The starting design is a nanobody that sits against a largely helical patch of a post-transcriptional regulator from Bacillaceae, touching it with all three CDRs and one face of its framework.

Target sequence: MEQAVSRTSRRLVEPAMRSKMEEFRLFGYEEVTEEIVWQFLQQKKWKNRKIEELKLYELVNDILAVKISEVMNFMTIEVFKNDRSKKGLEDISDLL

Starting nanobody: DVQLVESGGGLVQPGGSLRLSCAASGFTFPIFAQGWFRQAPGKEREFIGSIFVRSGRTFYAVSEKGRFTISRDNSKNTLYLQMNSLRPEDTAVYYCAAVDYRGGTFGKLYWGQGTLVTVSS

Predicted complex (target, then binder):
């Protein structure tokens, strides 16, 4: 069961996300984007969370606790395994 | 034009070693990550491991940890896969993959044509 974070919640936690992104940038991980971190959180951290238990402070805490190693692993594995490869290995350009 | 060209495949005896290469050229956007995959006849493509180009950090599928090593020579823009203690079940076509970086996120995924590794006595 997958749960999407509302647009209102995303706006409210943007300062925390910006702080995390500045942390990654400071240590030289400039290829990590806010969108990639959102995808990681939604698919790995928040996938099985009950919506009535998702409070603002929980979202902020989860964002601030994100480790670069988790995001790097997610990007490599999930990008290569995503739905864009569903037609086999030979041609994924049709997905663009 | 972007190209990923794998080489180094061939016939090797069980217990042997082999090093695969993947030369990358023609990228107009930075390469974010590269990976090695393989596909045995009649099976789905299998992730072996990956490397982030900037940091050199590597990740491996759990089952391949310890036998395979991924490295990259940035001056040659070439990715390597060192395979040791090879077994007949390692027989497969091995593919190099690269993901560029654009539009504020990961970009396009590119594949090489593959190189065949056969492990047989």

Numbering runs sequentially along each chain and follows no antibody scheme. The binder's Phe37, Ser50, Ala97, Val99 and Leu109 gather around target Phe80, while its Phe32, Phe52 and Phe106 cover target Met72, Met75 and Val79 between them. All structures and outcomes here are computed, and only experiments could confirm them. Each mutant is built on the best design so far, the incumbent, and compared with it.

## Positions 34 and 35

With methionine in place of Gln34 and isoleucine in place of Gly35, both in CDR1, the mutant is inferior by the score. Both original residues only graze target Phe80, and the mutant cannot be placed reliably. A branched side chain may not fit where glycine sits.

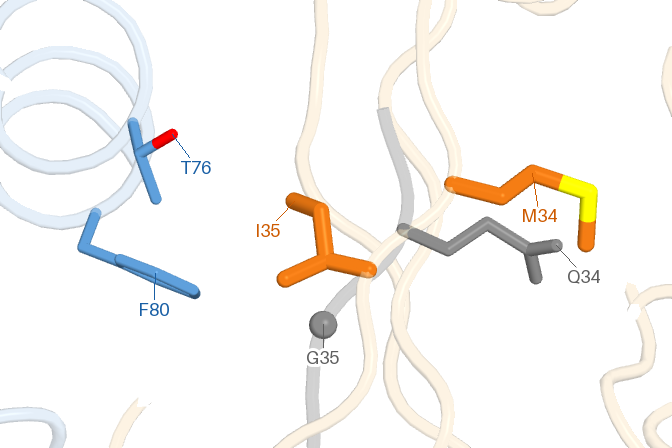
Methionine in place of Gln34 and isoleucine in place of Gly35 near target Thr76 and Phe80, with old side chains gray, new ones orange and target residues blue. The close-ups each come from a single predicted structure, whose polar contacts are dashed; the text counts only contacts that most of the models share.

## Position 34

Methionine in place of Gln34, on its own, is superior by the score and becomes the incumbent. Like glutamine, it hardly reaches target Phe80, but binder Phe32 gains contact with target Ile36. The benefit may be indirect, through the way CDR1 is supported. This also points to isoleucine at 35 as the liability in the previous pair.

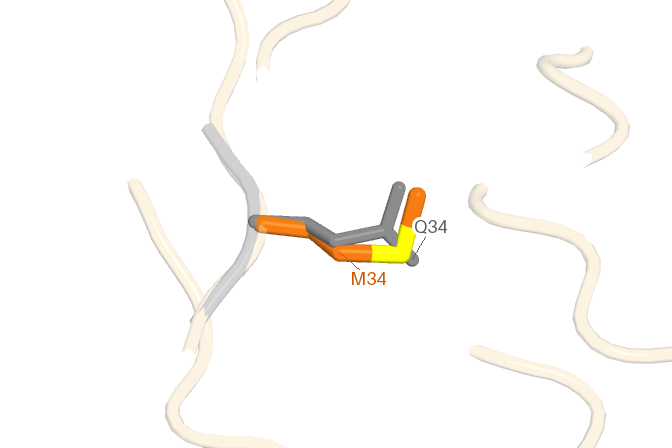
Methionine in place of Gln34, with the old binder laid onto the new pose and no target residue close enough to draw.

## Position 32

Tyrosine in place of Phe32 in CDR1 gives a mutant that is inferior by the score. The phenylalanine lies against target Glu31, Ile36, Met75 and Val79, and no dependable pose emerges with tyrosine. Burying a hydroxyl among these mostly nonpolar neighbours is probably costly.

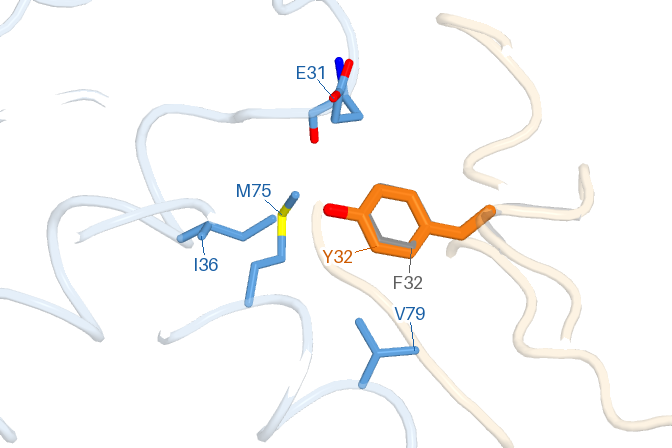
Tyrosine in place of Phe32, laid onto the earlier pose beside target Glu31, Ile36, Met75 and Val79.

## Position 52

Putting histidine in place of Phe52 in CDR2 makes the design far inferior by the score. The original ring contacts target Glu31, Met72 and Met75, whereas the mutant's placement is uncertain. A smaller, more polar ring is likely a poor partner for two methionines.

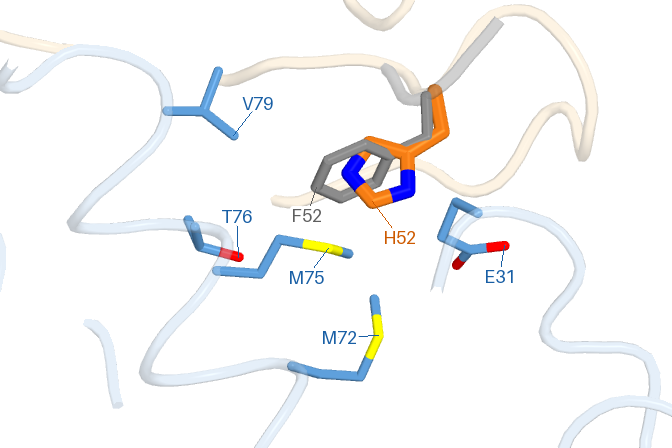
Histidine in place of Phe52, overlaid on the earlier pose near target Glu31, Met72 and Met75.

## Positions 99 and 109

This mutant carries phenylalanine in place of Val99 and asparagine in place of Leu109, and by the score it is far inferior. Both CDR3 residues normally touch target Phe80, with Val99 also reaching target Val79. No trustworthy pose results. Crowding at 99, lost hydrophobic cover at 109, or both could be responsible.

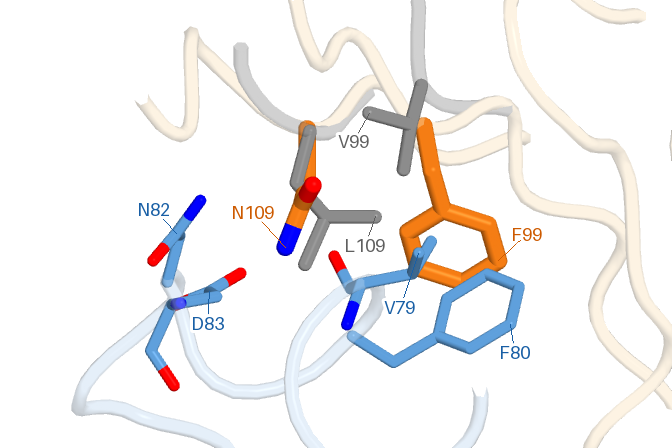
Phenylalanine in place of Val99 and asparagine in place of Leu109, laid onto the earlier pose by target Val79 and Phe80.

## Position 55

Arginine in place of Ser55 in CDR2 is inferior by the score. Serine hydrogen-bonds to target Glu31, and the arginine mutant has no well-defined placement. A positive charge beside glutamate looks attractive, but the spacing may suit only a short side chain.

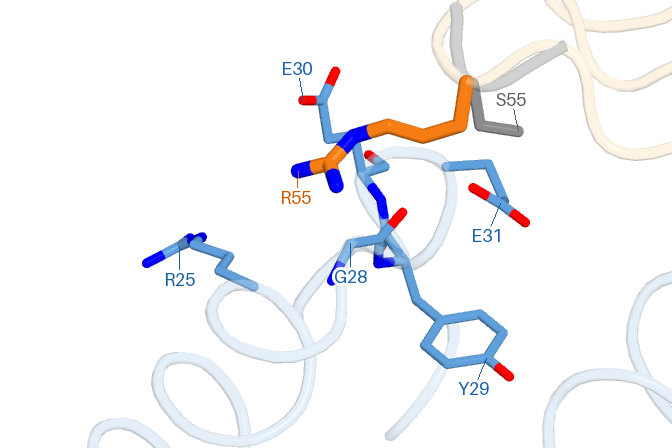
Arginine in place of Ser55, overlaid on the earlier pose near target Tyr29, Glu30 and Glu31.

## Positions 97 and 106

With aspartate in place of Ala97 and serine in place of Phe106, both in CDR3, the design is far inferior by the score. Ala97 meets target Phe80, and Phe106 rests on target Ile36, Glu78 and Val79. The mutant's contacts cannot be read reliably. Either burying a charge or removing a large ring could spoil this nonpolar packing.

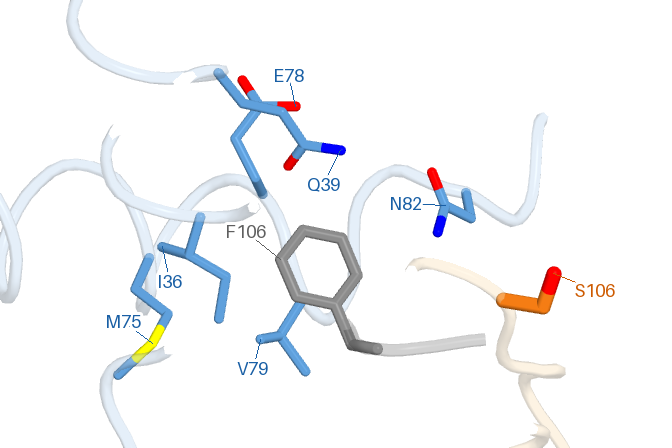
Serine in place of Phe106, laid onto the earlier pose among target Ile36, Met75, Glu78 and Val79.

## Positions 104 and 107

Proline in place of Gly104, together with serine in place of Gly107, proves far inferior by the score. These CDR3 glycines make backbone hydrogen bonds to target Thr33 and Asn82, respectively, and the mutant finds no convincing pose. The loop may need backbone angles that glycine adopts easily, and proline also lacks an amide hydrogen to donate.

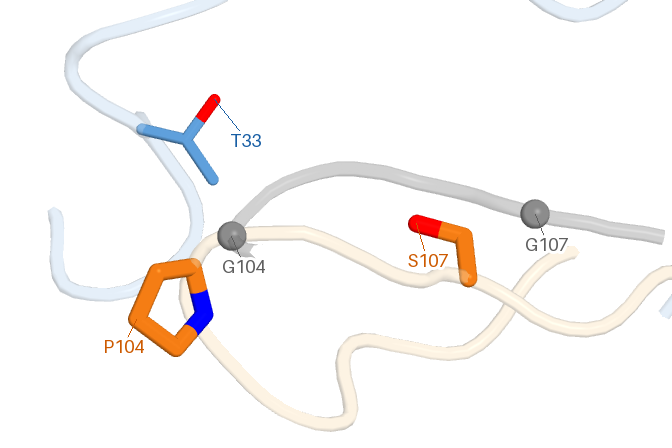
Proline in place of Gly104 and serine in place of Gly107, with target Thr33.

## Positions 52 and 101

Combining methionine in place of Phe52 with alanine in place of Tyr101 leaves the design inferior by the score. The pose shifts: residue 52 keeps target Met75 but trades Glu31 and Met72 for Thr76, and residue 101 in CDR3 lets go of target Thr33. Binder Ala33 and Phe106 gain contacts, while Phe32 loses target Glu31 and Val79, and Phe47 loses target Phe80. A flat ring at 52 may help hold the binder in register.

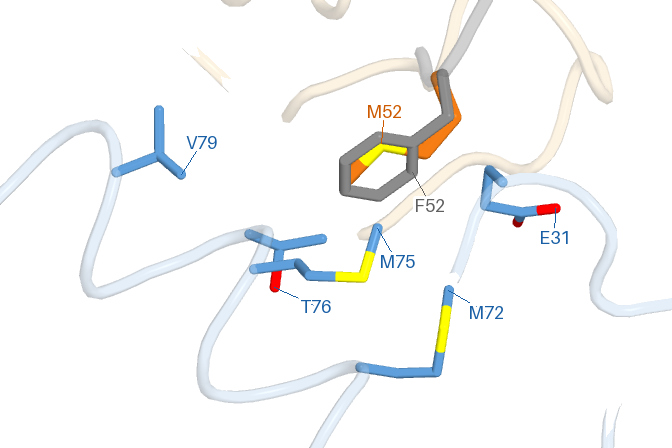
Methionine in place of Phe52, near target Glu31, Met72, Met75 and Thr76.

## Position 101

Serine in place of Tyr101 is about level by the score, so the incumbent stays. Contact with target Thr33 disappears, while binder Arg54 picks up target Glu30. The tyrosine seems dispensable, which suggests, without proving, that methionine at 52 is the costly change in the previous mutant.

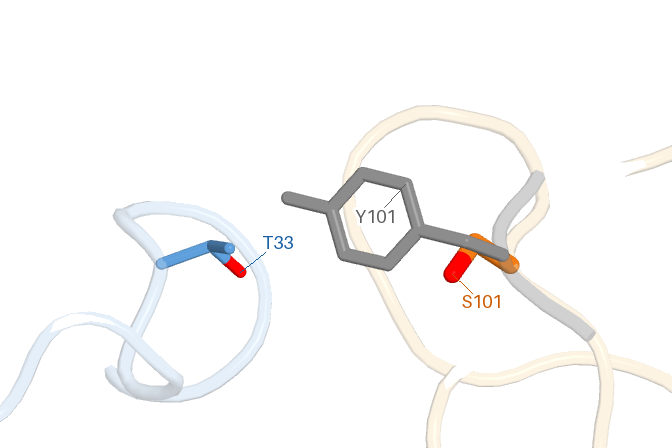
Serine in place of Tyr101, beside target Thr33.

## Position 105

With serine in place of Thr105 in CDR3, the mutant is inferior by the score. Threonine leans on target Glu35, and the serine version cannot be positioned with confidence. Only a methyl group is removed, so that group presumably contributes packing or steadies the loop.

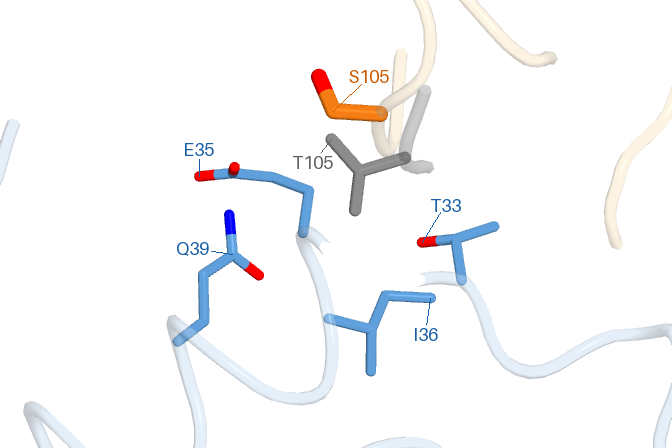
Serine in place of Thr105, overlaid on the earlier pose by target Thr33, Glu35 and Ile36.

## Position 99

Tyrosine in place of Val99 comes out far inferior by the score. Valine fits against target Val79 and Phe80, and the mutant has no credible pose. Taken with the earlier pair containing phenylalanine here, this suggests a space too tight for an aromatic ring.

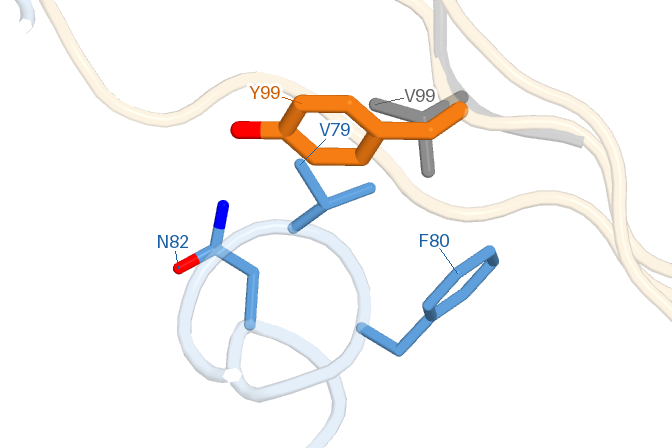
Tyrosine in place of Val99, laid onto the earlier pose near target Val79, Phe80 and Asn82.

## Position 57

Putting phenylalanine in place of Arg57 in CDR2 makes the design superior by the score, and the change joins Met34 in the incumbent. Arginine forms a salt bridge with target Glu31, hydrogen-bonds to the backbone of target Gly28 and touches target Tyr29. Phenylalanine gives up the polar links, keeps Tyr29 and adds target Met72.

Binder residues 54 and 55 gain backbone hydrogen bonds to target Glu31, although Phe32 loses target Ile36 and Gly104 loses its bond to target Thr33. A ring spanning tyrosine and methionine, with a closer-fitting CDR2, apparently outweighs the salt bridge.

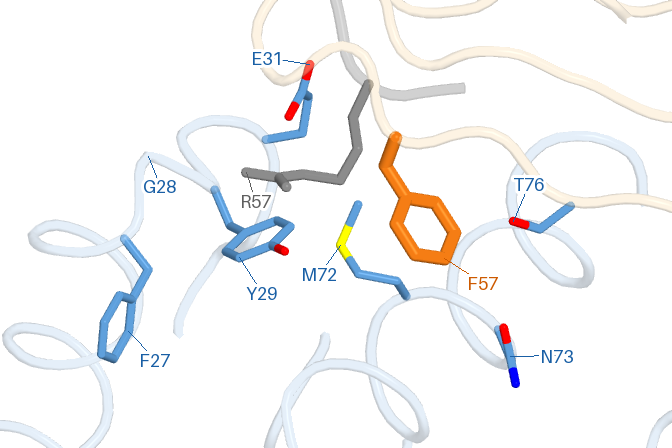
Phenylalanine in place of Arg57, among target Gly28, Tyr29, Glu31 and Met72.

## Positions 99 and 109 again

On the new incumbent, phenylalanine in place of Val99 with asparagine in place of Leu109 is again far inferior by the score. Val99 still meets target Val79 and Phe80, and Leu109 now touches target Phe80 and Asp83. The mutant's placement remains unresolved, so the altered CDR2 does not seem to compensate.

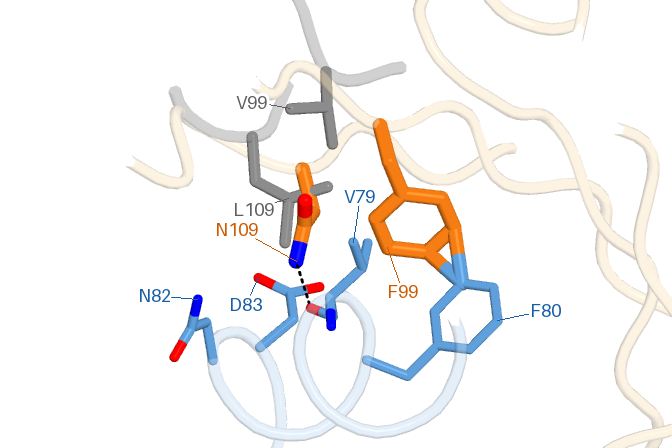
Phenylalanine in place of Val99 and asparagine in place of Leu109, with target Val79, Phe80, Asn82 and Asp83.

## Positions 54 and 59

Leucine in place of Arg54 and leucine in place of Phe59, both in CDR2, roughly tie with the incumbent by the score and are not kept. Leu54 retains the backbone hydrogen bond to target Glu31 and also packs against it. Leu59 touches target Asn73, Thr76 and Ile92, just as phenylalanine does, so little changes at the interface.

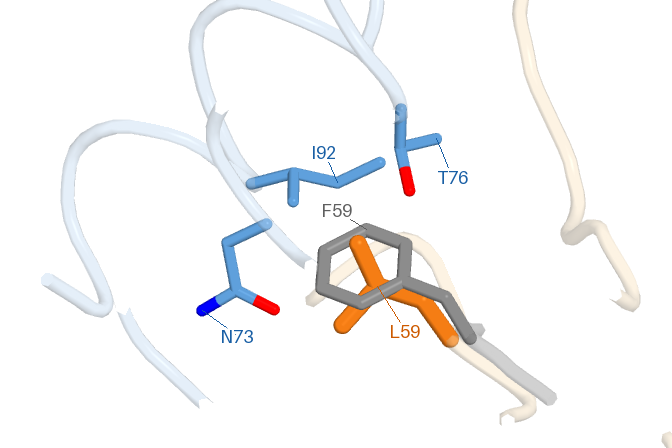
Leucine in place of Phe59, beside target Asn73, Thr76 and Ile92.

## Positions 50 and 59

The mutant with asparagine in place of Ser50 and leucine in place of Phe59 is superior by the score, and both changes carry forward. Asn50 in CDR2 stays against target Phe80 and adds a hydrogen bond to target Thr76. Leu59 keeps target Ile92 but exchanges Asn73 and Thr76 for Met72. Elsewhere, binder Phe52 loses target Val79, and Val99 loses target Phe80. The new hydrogen bond is a plausible source of the gain, though Asn50 is never tested alone.

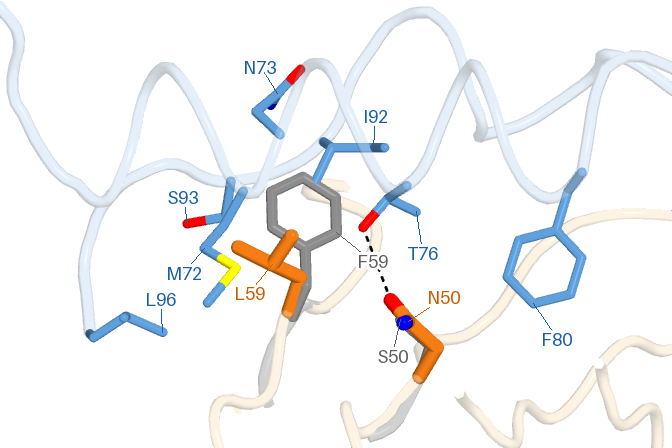
Asparagine in place of Ser50 and leucine in place of Phe59, near target Met72, Thr76, Phe80 and Ile92.

## Position 54

Tryptophan in place of Arg54 is, by the score, far inferior. In this incumbent, arginine makes a salt bridge with target Glu30 and a backbone hydrogen bond to target Glu31. The mutant yields no reliable pose. Since leucine is tolerated here in an earlier pair, the bulky ring is a likelier problem than the lost charge.

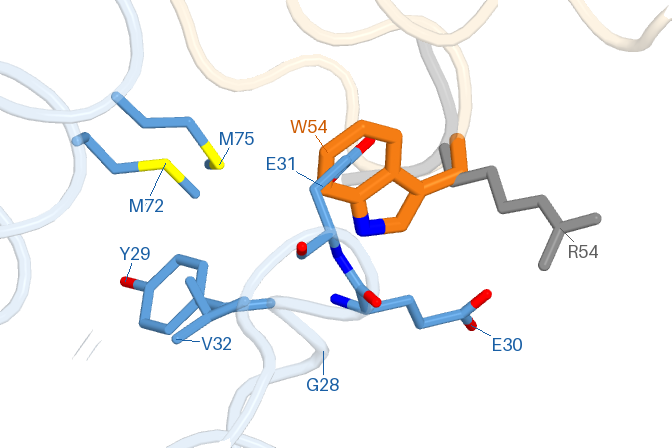
Tryptophan in place of Arg54, overlaid on the earlier pose near target Tyr29, Glu30 and Glu31.

## Positions 52 and 54

With tyrosine in place of Phe52 and serine in place of Arg54, the mutant is superior by the score and takes over as incumbent. Tyr52 preserves the packing against target Glu31, Met72 and Met75, and adds hydrogen bonds to target Thr76 and to the backbone of Met72 and Thr76. Ser54 replaces the salt bridge to target Glu30 with a hydrogen bond and keeps the backbone link to Glu31.

In the framework, Arg45 gains target Leu89 and Phe47 gains target Leu96, though Glu44 approaches the like-charged target Glu90. The tyrosine hydroxyl may suit this site because it has partners, but the two changes cannot be credited separately.

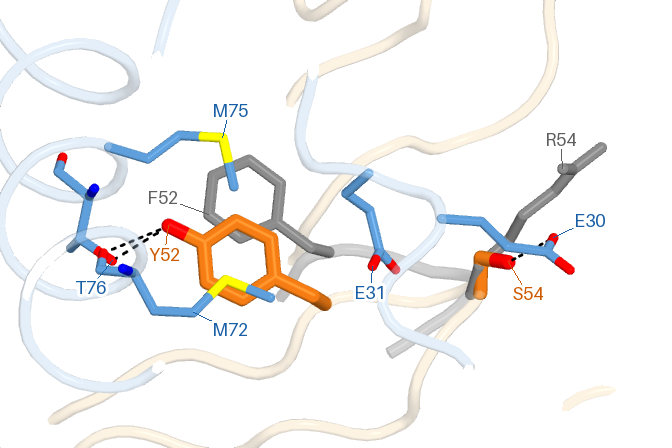
Tyrosine in place of Phe52 and serine in place of Arg54, with target Glu30, Glu31, Met72, Met75 and Thr76.

## Position 106

Leucine in place of Phe106 produces a design far inferior by the score. The ring spans target Met75, Glu78 and Val79, and the leucine mutant has no clear placement. Hydrophobicity alone seems insufficient here. A need for a broad, flat side chain would also fit the earlier pair containing serine.

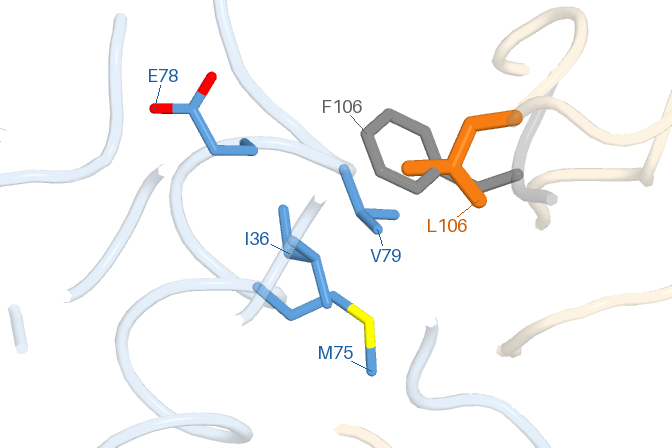
Leucine in place of Phe106, laid onto the earlier pose by target Ile36, Met75, Glu78 and Val79.

## The resulting design

The overall best carries Met34, Asn50, Tyr52, Ser54, Phe57 and Leu59. It is far superior to the start by the score, and its interface is predicted with moderate confidence.

Final nanobody: DVQLVESGGGLVQPGGSLRLSCAASGFTFPIFAMGWFRQAPGKEREFIGNIYVSSGFTLYAVSEKGRFTISRDNSKNTLYLQMNSLRPEDTAVYYCAAVDYRGGTFGKLYWGQGTLVTVSS

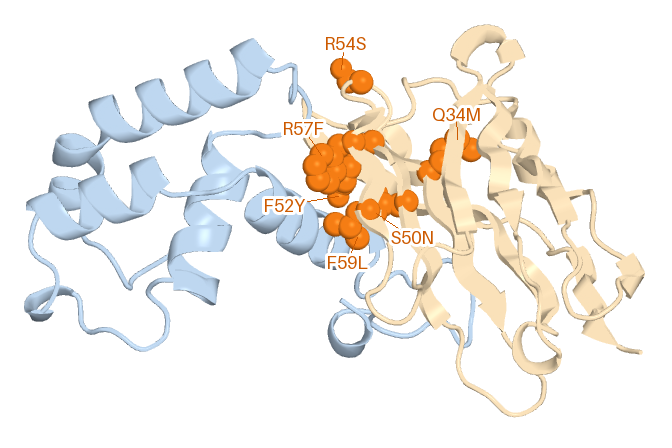
The whole final complex, with the target pale blue, the binder pale orange and side chains that differ from the start as orange spheres.

The predictions favor a binder that covers the target helix from Met72 to Phe80 with closely fitted nonpolar groups: phenylalanine at 32 and 106, compact residues at 97 and 99, and leucine at 109, backed by framework Phe37 and Phe47. Methionine is favored at 34, probably as indirect support.

In CDR2, they favor aromatic rings at 52 and 57, short polar side chains at 54 and 55 facing target Glu30 and Glu31, and hydrogen-bond partners for target Thr76, here Asn50 and Tyr52. They argue against bulk at 35 and 99, tryptophan at 54, arginine at 55, tyrosine at 32, histidine at 52 and trimming residues 105 or 106. On the evidence of paired changes only, they also favor keeping Gly104 and Gly107 and avoiding polar residues at 97 and 109, next to target Phe80.